# Side-chain replacements in a nanobody against a Campylobacter DnaJ domain-containing protein

The target, a DnaJ domain-containing protein from Campylobacter (possibly a single domain of it): KLRYEQIYDFNQKNKQENHQKQENKEFKITLEQAYEILQCQINDDFETIKKNYRKLAKEYHYDSLNSKEIPPKLLKIAQEMMRKINLAYEIIKQARGI

The starting nanobody (VHH), 113 residues long: EVQLVESGGGVVQPGGSLRLSCVASRITVSYRIMAWYRQTPGNQRDWLATIFISGVKAYADSVKGRFTVSRDNAKNTVYLQMNSLRPEDTALYYCRDLRDDYWGQGTLVTVSS

Folding the sequences together gives this model.
Amino acid sequence: KLRYEQIYDFNQKNKQENHQKQENKEFKITLEQAYEILQCQINDDFETIKKNYRKLAKEYHYDSLNSKEIPPKLLKIAQEMMRKINLAYEIIKQARGI
Amino acid sequence: EVQLVESGGGVVQPGGSLRLSCVASRITVSYRIMAWYRQTPGNQRDWLATIFISGVKAYADSVKGRFTVSRDNAKNTVYLQMNSLRPEDTALYYCRDLRDDYWGQGTLVTVSS
């Protein structure tokens, strides 16, 4: 298996600089959407939310993808999903005063 | 031993539809990132579609809007619904477990008049 840094570096090499800036500006999600992204309910305890966050983060991390014959578009989608789940997790932490 | 078995290939006319199935054994498809690829003779396998564990789906530009990946967890099966088929879709179609790099044997799709 190729290491995830090789997959990440390949995706960065193919990027056109402006796409990352645009994607960051477009990520405005509500608290309700944050729970949906983490596949959690608003009344779940925080340990459940944290567990789901870690499960999703592992799924979209480079190590979950075999680097052999992995298209750059798939790596980009995984990177975008990682950003979404990190933002969702931060929004929920802020809402709960953590 | 892990096995991925594709089926549903055949001969169809241009504009037609087919649904491919990939039945898995010894792994649970809902815990794996599953993908479809295709291959023509003398060429490398081309990625077509992926379904993530979360249910998020991704497609190659050449098939977006025409192909849909899905899964049925009760049957431990991944599907590729192929619509508006074209002669250039003629290929051997494979499913793949991206994490552990298991491949099926392939199912042949021929699109011709």
């Amino acid at each position: 298996k190729l290491r995830y840094e090789q997959i990440y570096d390949f995706n960065q090499k193919n990027k056109q600089e402006n796409h990352q800036k645009q994607e960051n500006k477009e990520f405005k999600i509500t608290l309700e959407q944050a729970y949906e992204i983490l596949q959690c309910q608003i009344n779940d305890d925080f340990e459940t939310i944290k567990k789901n966050y870690r499960k999703l983060a592992k799924e979209y991390h480079y190590d979950s993808l075999n680097s052999k014959e992995i298209p750059p578009k798939l790596l980009k989608i995984a990177q975008e999903m990682m950003r979404k789940i990190n933002l969702a997790y931060e929004i929920i932490k802020q809402a709960r005063g953590i | 031993e892990v096995q991925l078995v594709e089926s549903g290939g055949g001969v169809v006319q241009p504009g037609g539809s087919l649904r491919l199935s990939c039945v898995a054994s010894r792994i649970t498809v809902s815990y794996r990132i599953m993908a479809w690829y295709r291959q023509t003779p003398g060429n490398q396998r081309d990625w077509l579609a992926t379904i993530f564990i979360s249910g998020v789906k991704a497609y190659a530009d050449s098939v977006k809007g025409r192909f849909t990946v899905s899964r049925d967890n009760a049957k431990n099966t991944v599907y590729l619904q192929m619509n508006s088929l074209r002669p250039e879709d003629t290929a051997l179609y494979y499913c793949r477990d991206l994490r552990d790099d298991y491949w099926g044997q392939g199912t042949l799709v021929t699109v011709s008049s």

The site was mostly helical. Target Glu59, Tyr60, Leu65 and Lys68 preceded a loop containing Ile70 and Pro71, followed by a helical stretch with Lys73, Leu74 and Met81. The starting binder met Glu59 with CDR1 and CDR2, the later helix mainly with CDR2, and the loop with CDR3 and framework Trp47. Numbering is sequential along each chain and follows no antibody scheme.

All structures and binding effects described here were predicted by computer, and none was measured. Each mutant was compared with the parent sequence, meaning the best design up to that point, and every replacement was in the binder.

## Ile33Arg

Ile33Arg, in CDR1, ranked worse than the parent sequence and was dropped. The isoleucine had rested against target Glu59 and Leu65, while the mutant could not be placed reliably. Arginine might have paired with the glutamate, but a long, charged chain was probably a poor neighbour for the leucine.

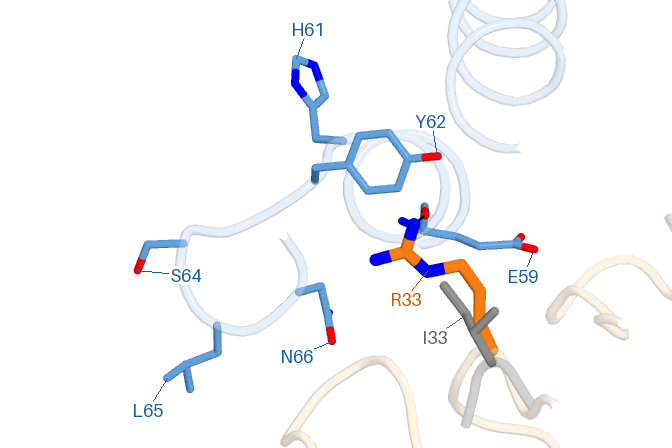
Ile33Arg, with the old side chain in gray, the new one in orange and target residues, including Glu59, Tyr62 and Leu65, in blue. Only one of the repeated predictions is pictured each time, with dashes for its possible hydrogen bonds; the description keeps to bonds found in a majority of the models.

## Phe52Met

The CDR2 replacement Phe52Met also ranked worse. The ring had lain against target Glu59, Tyr60 and Leu74, and methionine gave no dependable binding geometry. A flexible chain may have been a poor substitute for a flat, rigid surface.

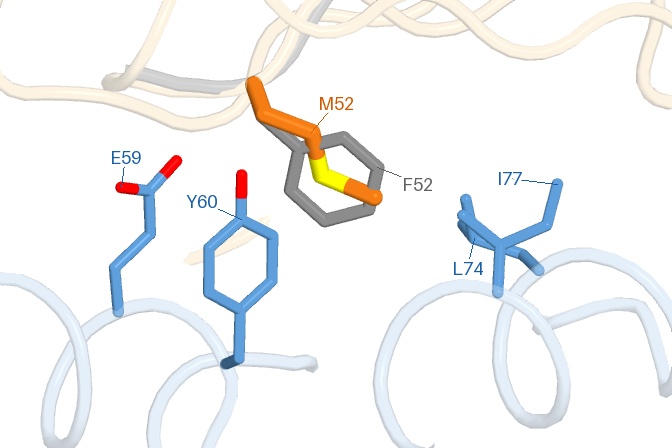
Phe52Met, overlaid on the parent's pose, with target Glu59, Tyr60, Leu74 and Ile77.

## Thr50Leu, Ile53Lys and Val56Leu

Together, Thr50Leu, Ile53Lys and Val56Leu ranked worse. In the parent sequence these CDR2 positions had touched target Leu74, Glu59 and Met81, respectively. The mutant's placement was too uncertain to interpret, and no single replacement could be blamed.

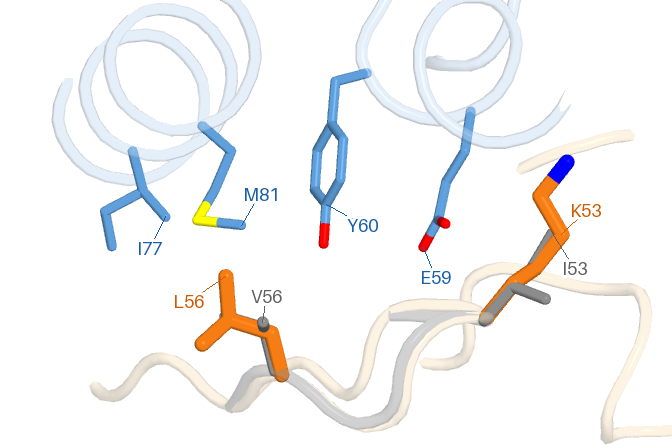
Ile53Lys and Val56Leu, overlaid on the parent's pose, with target Glu59, Tyr60, Ile77 and Met81.

## Ser54Lys, Arg96Tyr and Asp101Val

The mutant carrying Ser54Lys, Arg96Tyr and Asp101Val ranked worse. Binder Ser54 had hydrogen-bonded to target Glu59 and Tyr60. In CDR3, Arg96 had bonded to the backbone of target Lys68 and Glu69, while Asp101 only grazed Lys68. Losing those side-chain bonds may have mattered, but there was no trustworthy model of the complex to check.

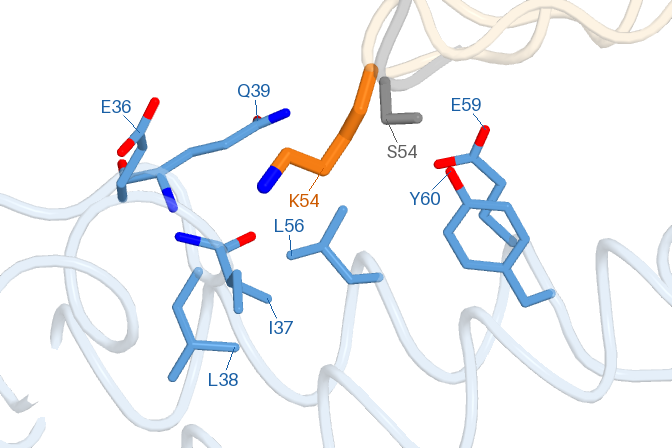
Ser54Lys, overlaid on the parent's pose, with target residues including Gln39, Leu56, Glu59 and Tyr60.

## Ile53Pro, Ser54Asn and Leu98Ile

Ile53Pro, Ser54Asn and Leu98Ile ranked far better, and all three entered the parent sequence. The nanobody shifted on the target. In CDR2, Pro53 gave up the isoleucine's contacts with target Glu59, settled against Leu56 and Tyr60, and made a backbone hydrogen bond to Gln39. Binder Asn54 lost the serine's bonds and only brushed target Tyr60 and Met81. In CDR3, Ile98 kept target Ile70 and added Lys68.

CDR1 gained hydrogen bonds from Ser30 to target Gln39 and from Tyr31 to target Asn52, while framework Asp61 lost its salt bridge with target Lys73. Proline may have stiffened CDR2 in a suitable shape, but its contribution was never isolated.

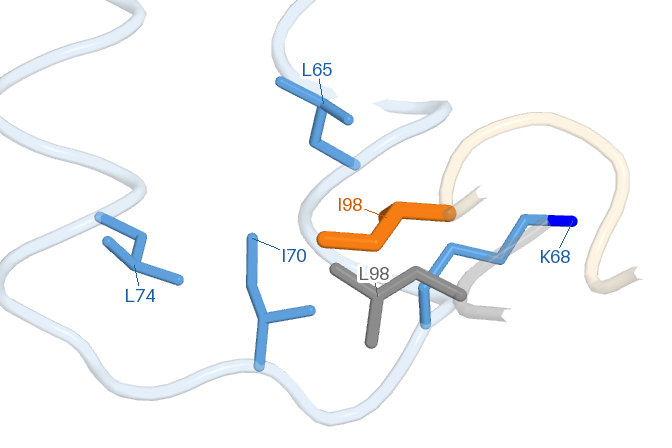
Leu98Ile with target Leu65, Lys68, Ile70 and Leu74.

## Ser30Thr, Phe52Met and Tyr59Thr

Against the new parent sequence, Ser30Thr, Phe52Met and Tyr59Thr ranked worse. Binder Met52 kept the ring's partners, now target Tyr60, Leu74, Ile77 and Ala78, and Thr59 kept a backbone bond to target Lys73. However, Thr30 lost the bond to target Gln39, and binder Tyr31 lost its bond to Asn52 and its packing against Leu56. A looser CDR1 may have outweighed the return of the binder's Asp61 salt bridge.

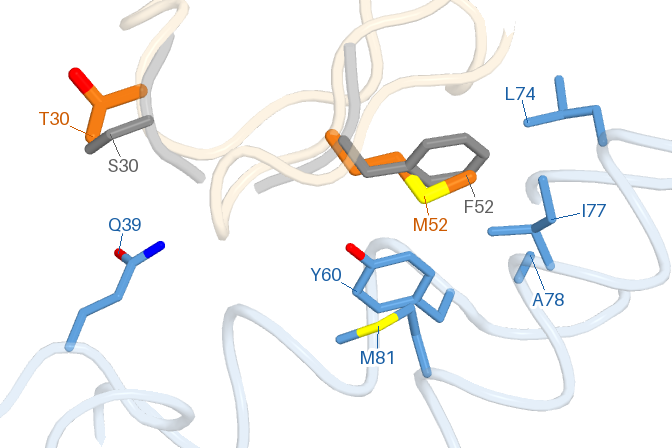
Phe52Met and Ser30Thr with target residues including Gln39, Tyr60, Leu74 and Ile77.

## Arg32Lys

Arg32Lys, in CDR1, ranked better and was carried forward. Both side chains lay against target Glu59 and formed a salt bridge with it, so the direct contacts did not explain the gain. Binder Arg99 exchanged its own salt bridge with Glu59 for a bond to the backbone of target Lys58, perhaps easing competition for one carboxylate.

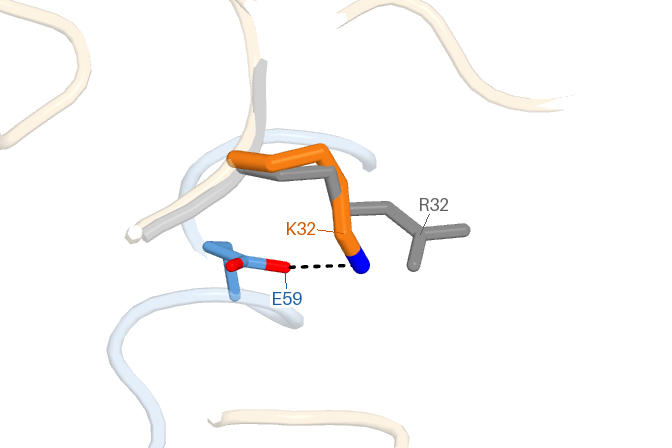
Arg32Lys with target Glu59.

## Phe52Tyr

With Phe52Tyr, the design ranked worse. Tyrosine kept the contacts with target Tyr60, Leu74, Ile77 and Ala78 and added a hydrogen bond to the Leu74 backbone. Stripping water from a hydroxyl in this nonpolar patch may have cost more than the bond returned.

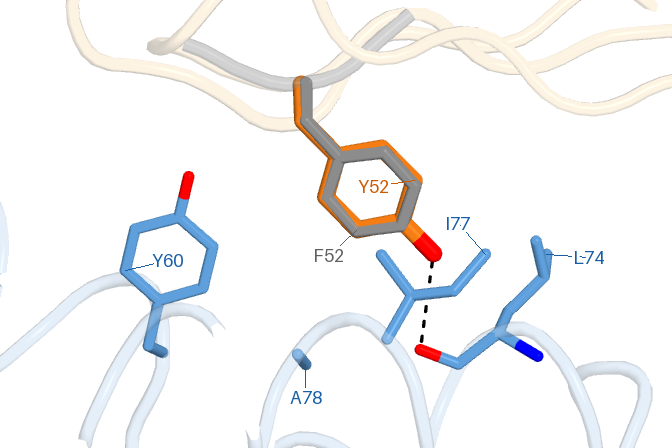
Phe52Tyr with target Tyr60, Leu74, Ile77 and Ala78.

## Arg96Gln

Arg96Gln ranked worse. The CDR3 arginine had hydrogen-bonded to the backbone of target Lys68, whereas glutamine found no lasting partner, and binder Ile98 also lost touch with Lys68. The shorter, neutral chain apparently could not hold CDR3 against this part of the target.

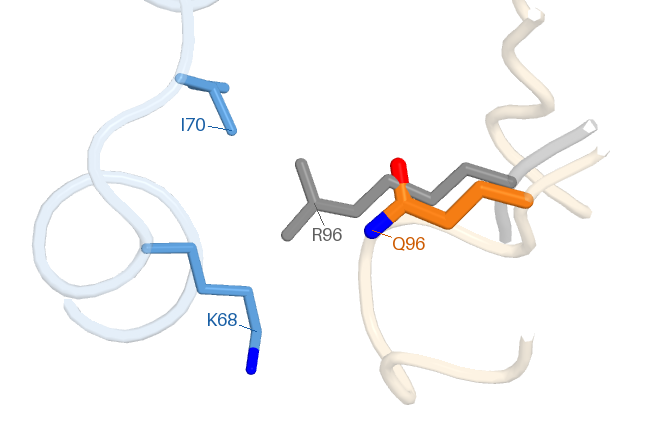
Arg96Gln with target Lys68 and Ile70.

## Asn54Ile

Asn54Ile ranked about level with the parent sequence, so asparagine stayed. Both residues touched target Met81, and isoleucine also reached Ile37. The extra nonpolar contact brought no clear predicted benefit, suggesting that this CDR2 position carried little of the interface.

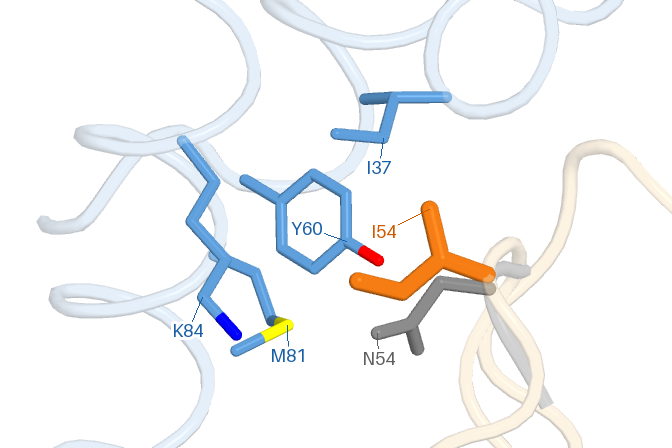
Asn54Ile with target Ile37, Tyr60, Met81 and Lys84.

## Ile33Ser

The Ile33Ser mutant ranked far worse. Serine kept the backbone bond to target Glu59 and gained a bond to Tyr62, but lost the packing against Glu59, Tyr60 and Leu65. Binder Ser30 and Tyr31 lost contacts with target Gln39, while framework Tyr37 and Arg45 picked up target Glu69. Isoleucine's nonpolar bulk seemed to be what seated CDR1.

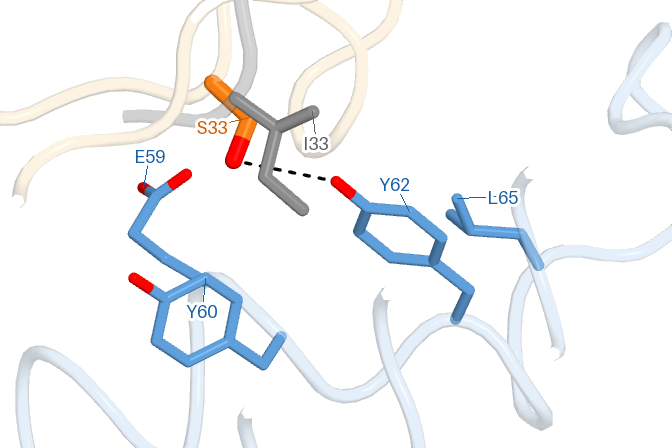
Ile33Ser with target Glu59, Tyr60, Tyr62 and Leu65.

## Ile33Val, Asn54Lys and Ile98Thr

Combining Ile33Val, Asn54Lys and Ile98Thr gave a mutant that ranked far worse. Val33 held target Glu59 but no longer reached Tyr60 or Leu65. Lys54 traded target Met81 for Glu36, bonding to its backbone. Thr98 only skimmed target Leu65 and Ile70, and binder Arg99 lost its backbone bond to target Lys68. Shrinking two nonpolar side chains was a plausible cause, though the three effects could not be separated.

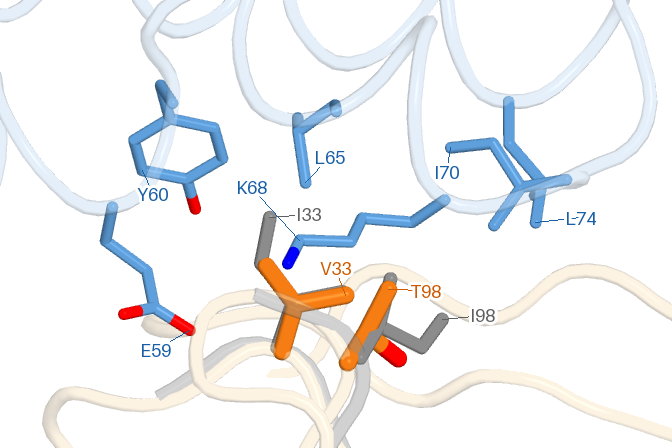
Ile33Val and Ile98Thr with target residues including Glu59, Tyr60, Leu65, Lys68 and Ile70.

## Arg99Thr

Arg99Thr, in CDR3, left the ranking essentially unchanged and was not kept. Arginine had lain along target Lys58 and Glu59, bonding to the lysine's backbone but sitting near its positive charge. Threonine instead hydrogen-bonded to target Glu59 and nestled against Glu59, Ser64 and Leu65, keeping the backbone bond to Lys68. The two arrangements appeared to be an even trade.

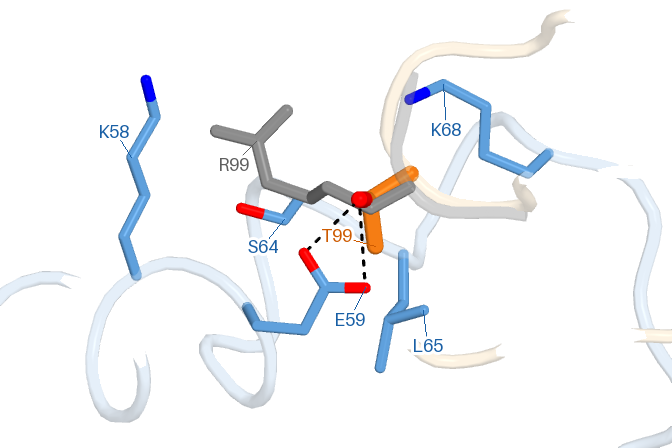
Arg99Thr with target Lys58, Glu59, Ser64, Leu65 and Lys68.

## Arg99Asn

Arg99Asn ranked far worse. Asparagine retained only the backbone bond to target Lys68, and binder Ser30 and Tyr31 lost their hydrogen bonds to target Gln39 and Asn52. Read alongside threonine, this suggested that position 99 needed side-chain contact around target Glu59 more than it needed a charge.

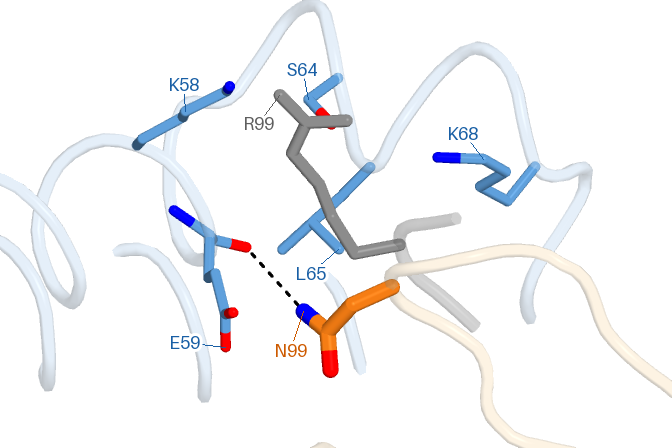
Arg99Asn with target Lys58, Glu59, Ser64, Leu65 and Lys68.

## Ile33Pro

Ile33Pro likewise ranked far worse. Proline touched only target Tyr62, giving up the packing against Glu59, Tyr60 and Leu65 and the backbone bond to Glu59, possibly because it lacks an amide hydrogen. As with serine, CDR1 lost contacts with target Gln39 while the framework gained some with Glu69, again suggesting an unseated loop.

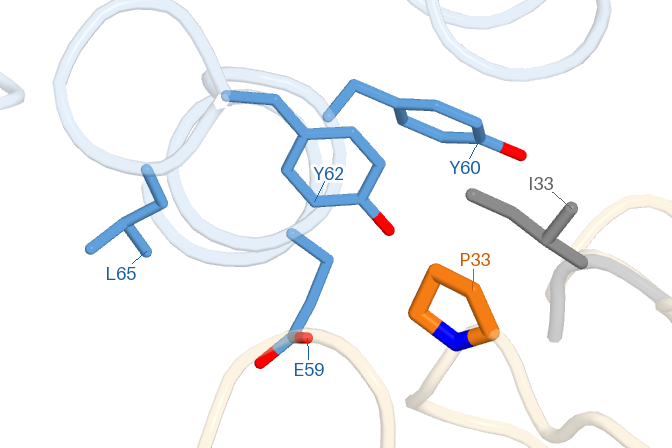
Ile33Pro with target Glu59, Tyr60, Tyr62 and Leu65.

## Tyr31Lys, Ala58Asn and Asp101Glu

Made together, Tyr31Lys, Ala58Asn and Asp101Glu ranked far worse. The CDR1 tyrosine had covered target Gln39, Asn52, Lys55 and Leu56, whereas lysine made only glancing contacts. In CDR2, Asn58 sat more fully against target Leu74 and Ile77 than alanine had, and in CDR3, Glu101 had no stable partner. Binder Ile33 and Phe52 also lost target Leu65 and Ala78, respectively. The missing ring was a likely contributor, but Tyr31Lys was not tried alone.

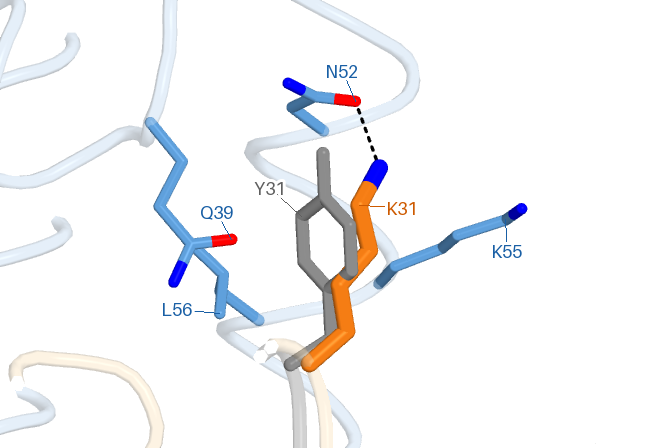
Tyr31Lys with target Gln39, Asn52, Lys55 and Leu56.

## Tyr31Phe

Tyr31Phe ranked better and joined the parent sequence. Phenylalanine covered the same target residues, Gln39, Asn52, Lys55 and Leu56, without the hydrogen bond to Asn52. The ring therefore seemed to do the useful work, and the hydroxyl may have constrained its fit or been costly to bury.

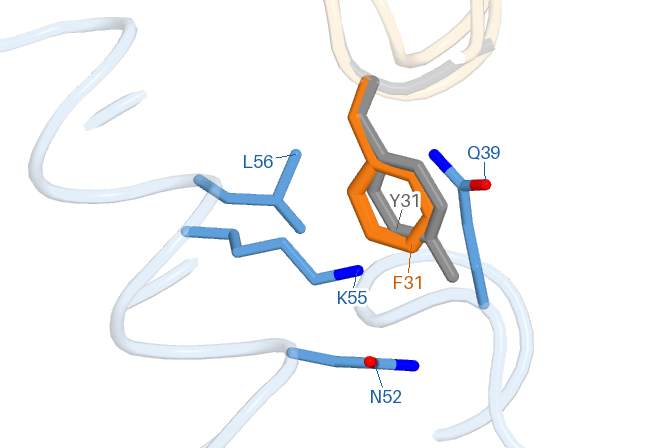
Tyr31Phe with target Gln39, Asn52, Lys55 and Leu56.

## Phe52Leu

The Phe52Leu mutant ranked worse and was set aside. Leucine kept target Tyr60 and Ile77 but lost Leu74 and Ala78, and binder Trp47 and Tyr59 lost contacts with target Lys73. Although hydrophobic, leucine was probably too small to span the patch.

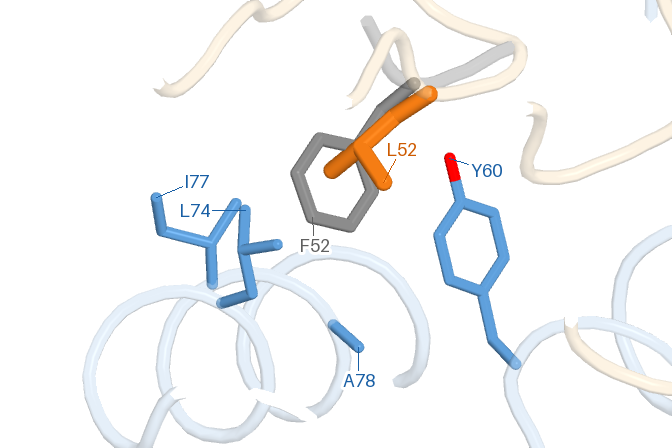
Phe52Leu with target Tyr60, Leu74, Ile77 and Ala78.

## The final design and what the predictions favor

The best design was the Tyr31Phe mutant, which also carried Arg32Lys, Ile53Pro, Ser54Asn and Leu98Ile. It ranked far better than the starting nanobody, and its interface was predicted with confidence.

Its sequence: EVQLVESGGGVVQPGGSLRLSCVASRITVSFKIMAWYRQTPGNQRDWLATIFPNGVKAYADSVKGRFTVSRDNAKNTVYLQMNSLRPEDTALYYCRDIRDDYWGQGTLVTVSS

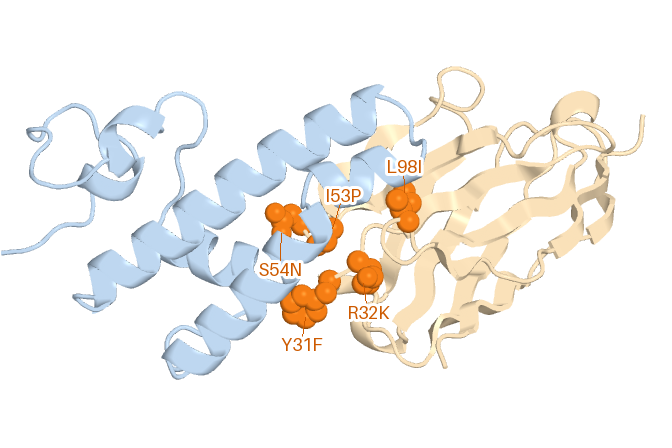
The whole final complex, with the target in pale blue, the binder in pale orange and side chains that differ from the start as orange spheres.

Against this target, the predictions favor well-fitted nonpolar side chains at three binder positions. Phe31 covers the surface around target Leu56, Ile33 sits against target Glu59, Tyr60 and Leu65, and Phe52 spans target Tyr60, Leu74, Ile77 and Ala78. Binder Pro53 and Ile98 extend this packing, though they were only gained as a group with Asn54.

Among polar residues, the predictions favor lysine at 32 to pair with target Glu59, and arginine at 96 to reach the backbone of target Lys68. Hydrogen bonding from binder Ser30 to target Gln39 looks worth preserving, since it was reduced or lost in several poorly ranked mutants. There is some freedom at 54, which accepted asparagine or isoleucine, and at 99, which accepted arginine or threonine but not asparagine.

The models argue against arginine, serine or proline at 33 and against giving up the ring at 52. They also disfavor a hydroxyl on the ring at 31 or 52: at both positions tyrosine made an extra hydrogen bond, yet phenylalanine ranked better.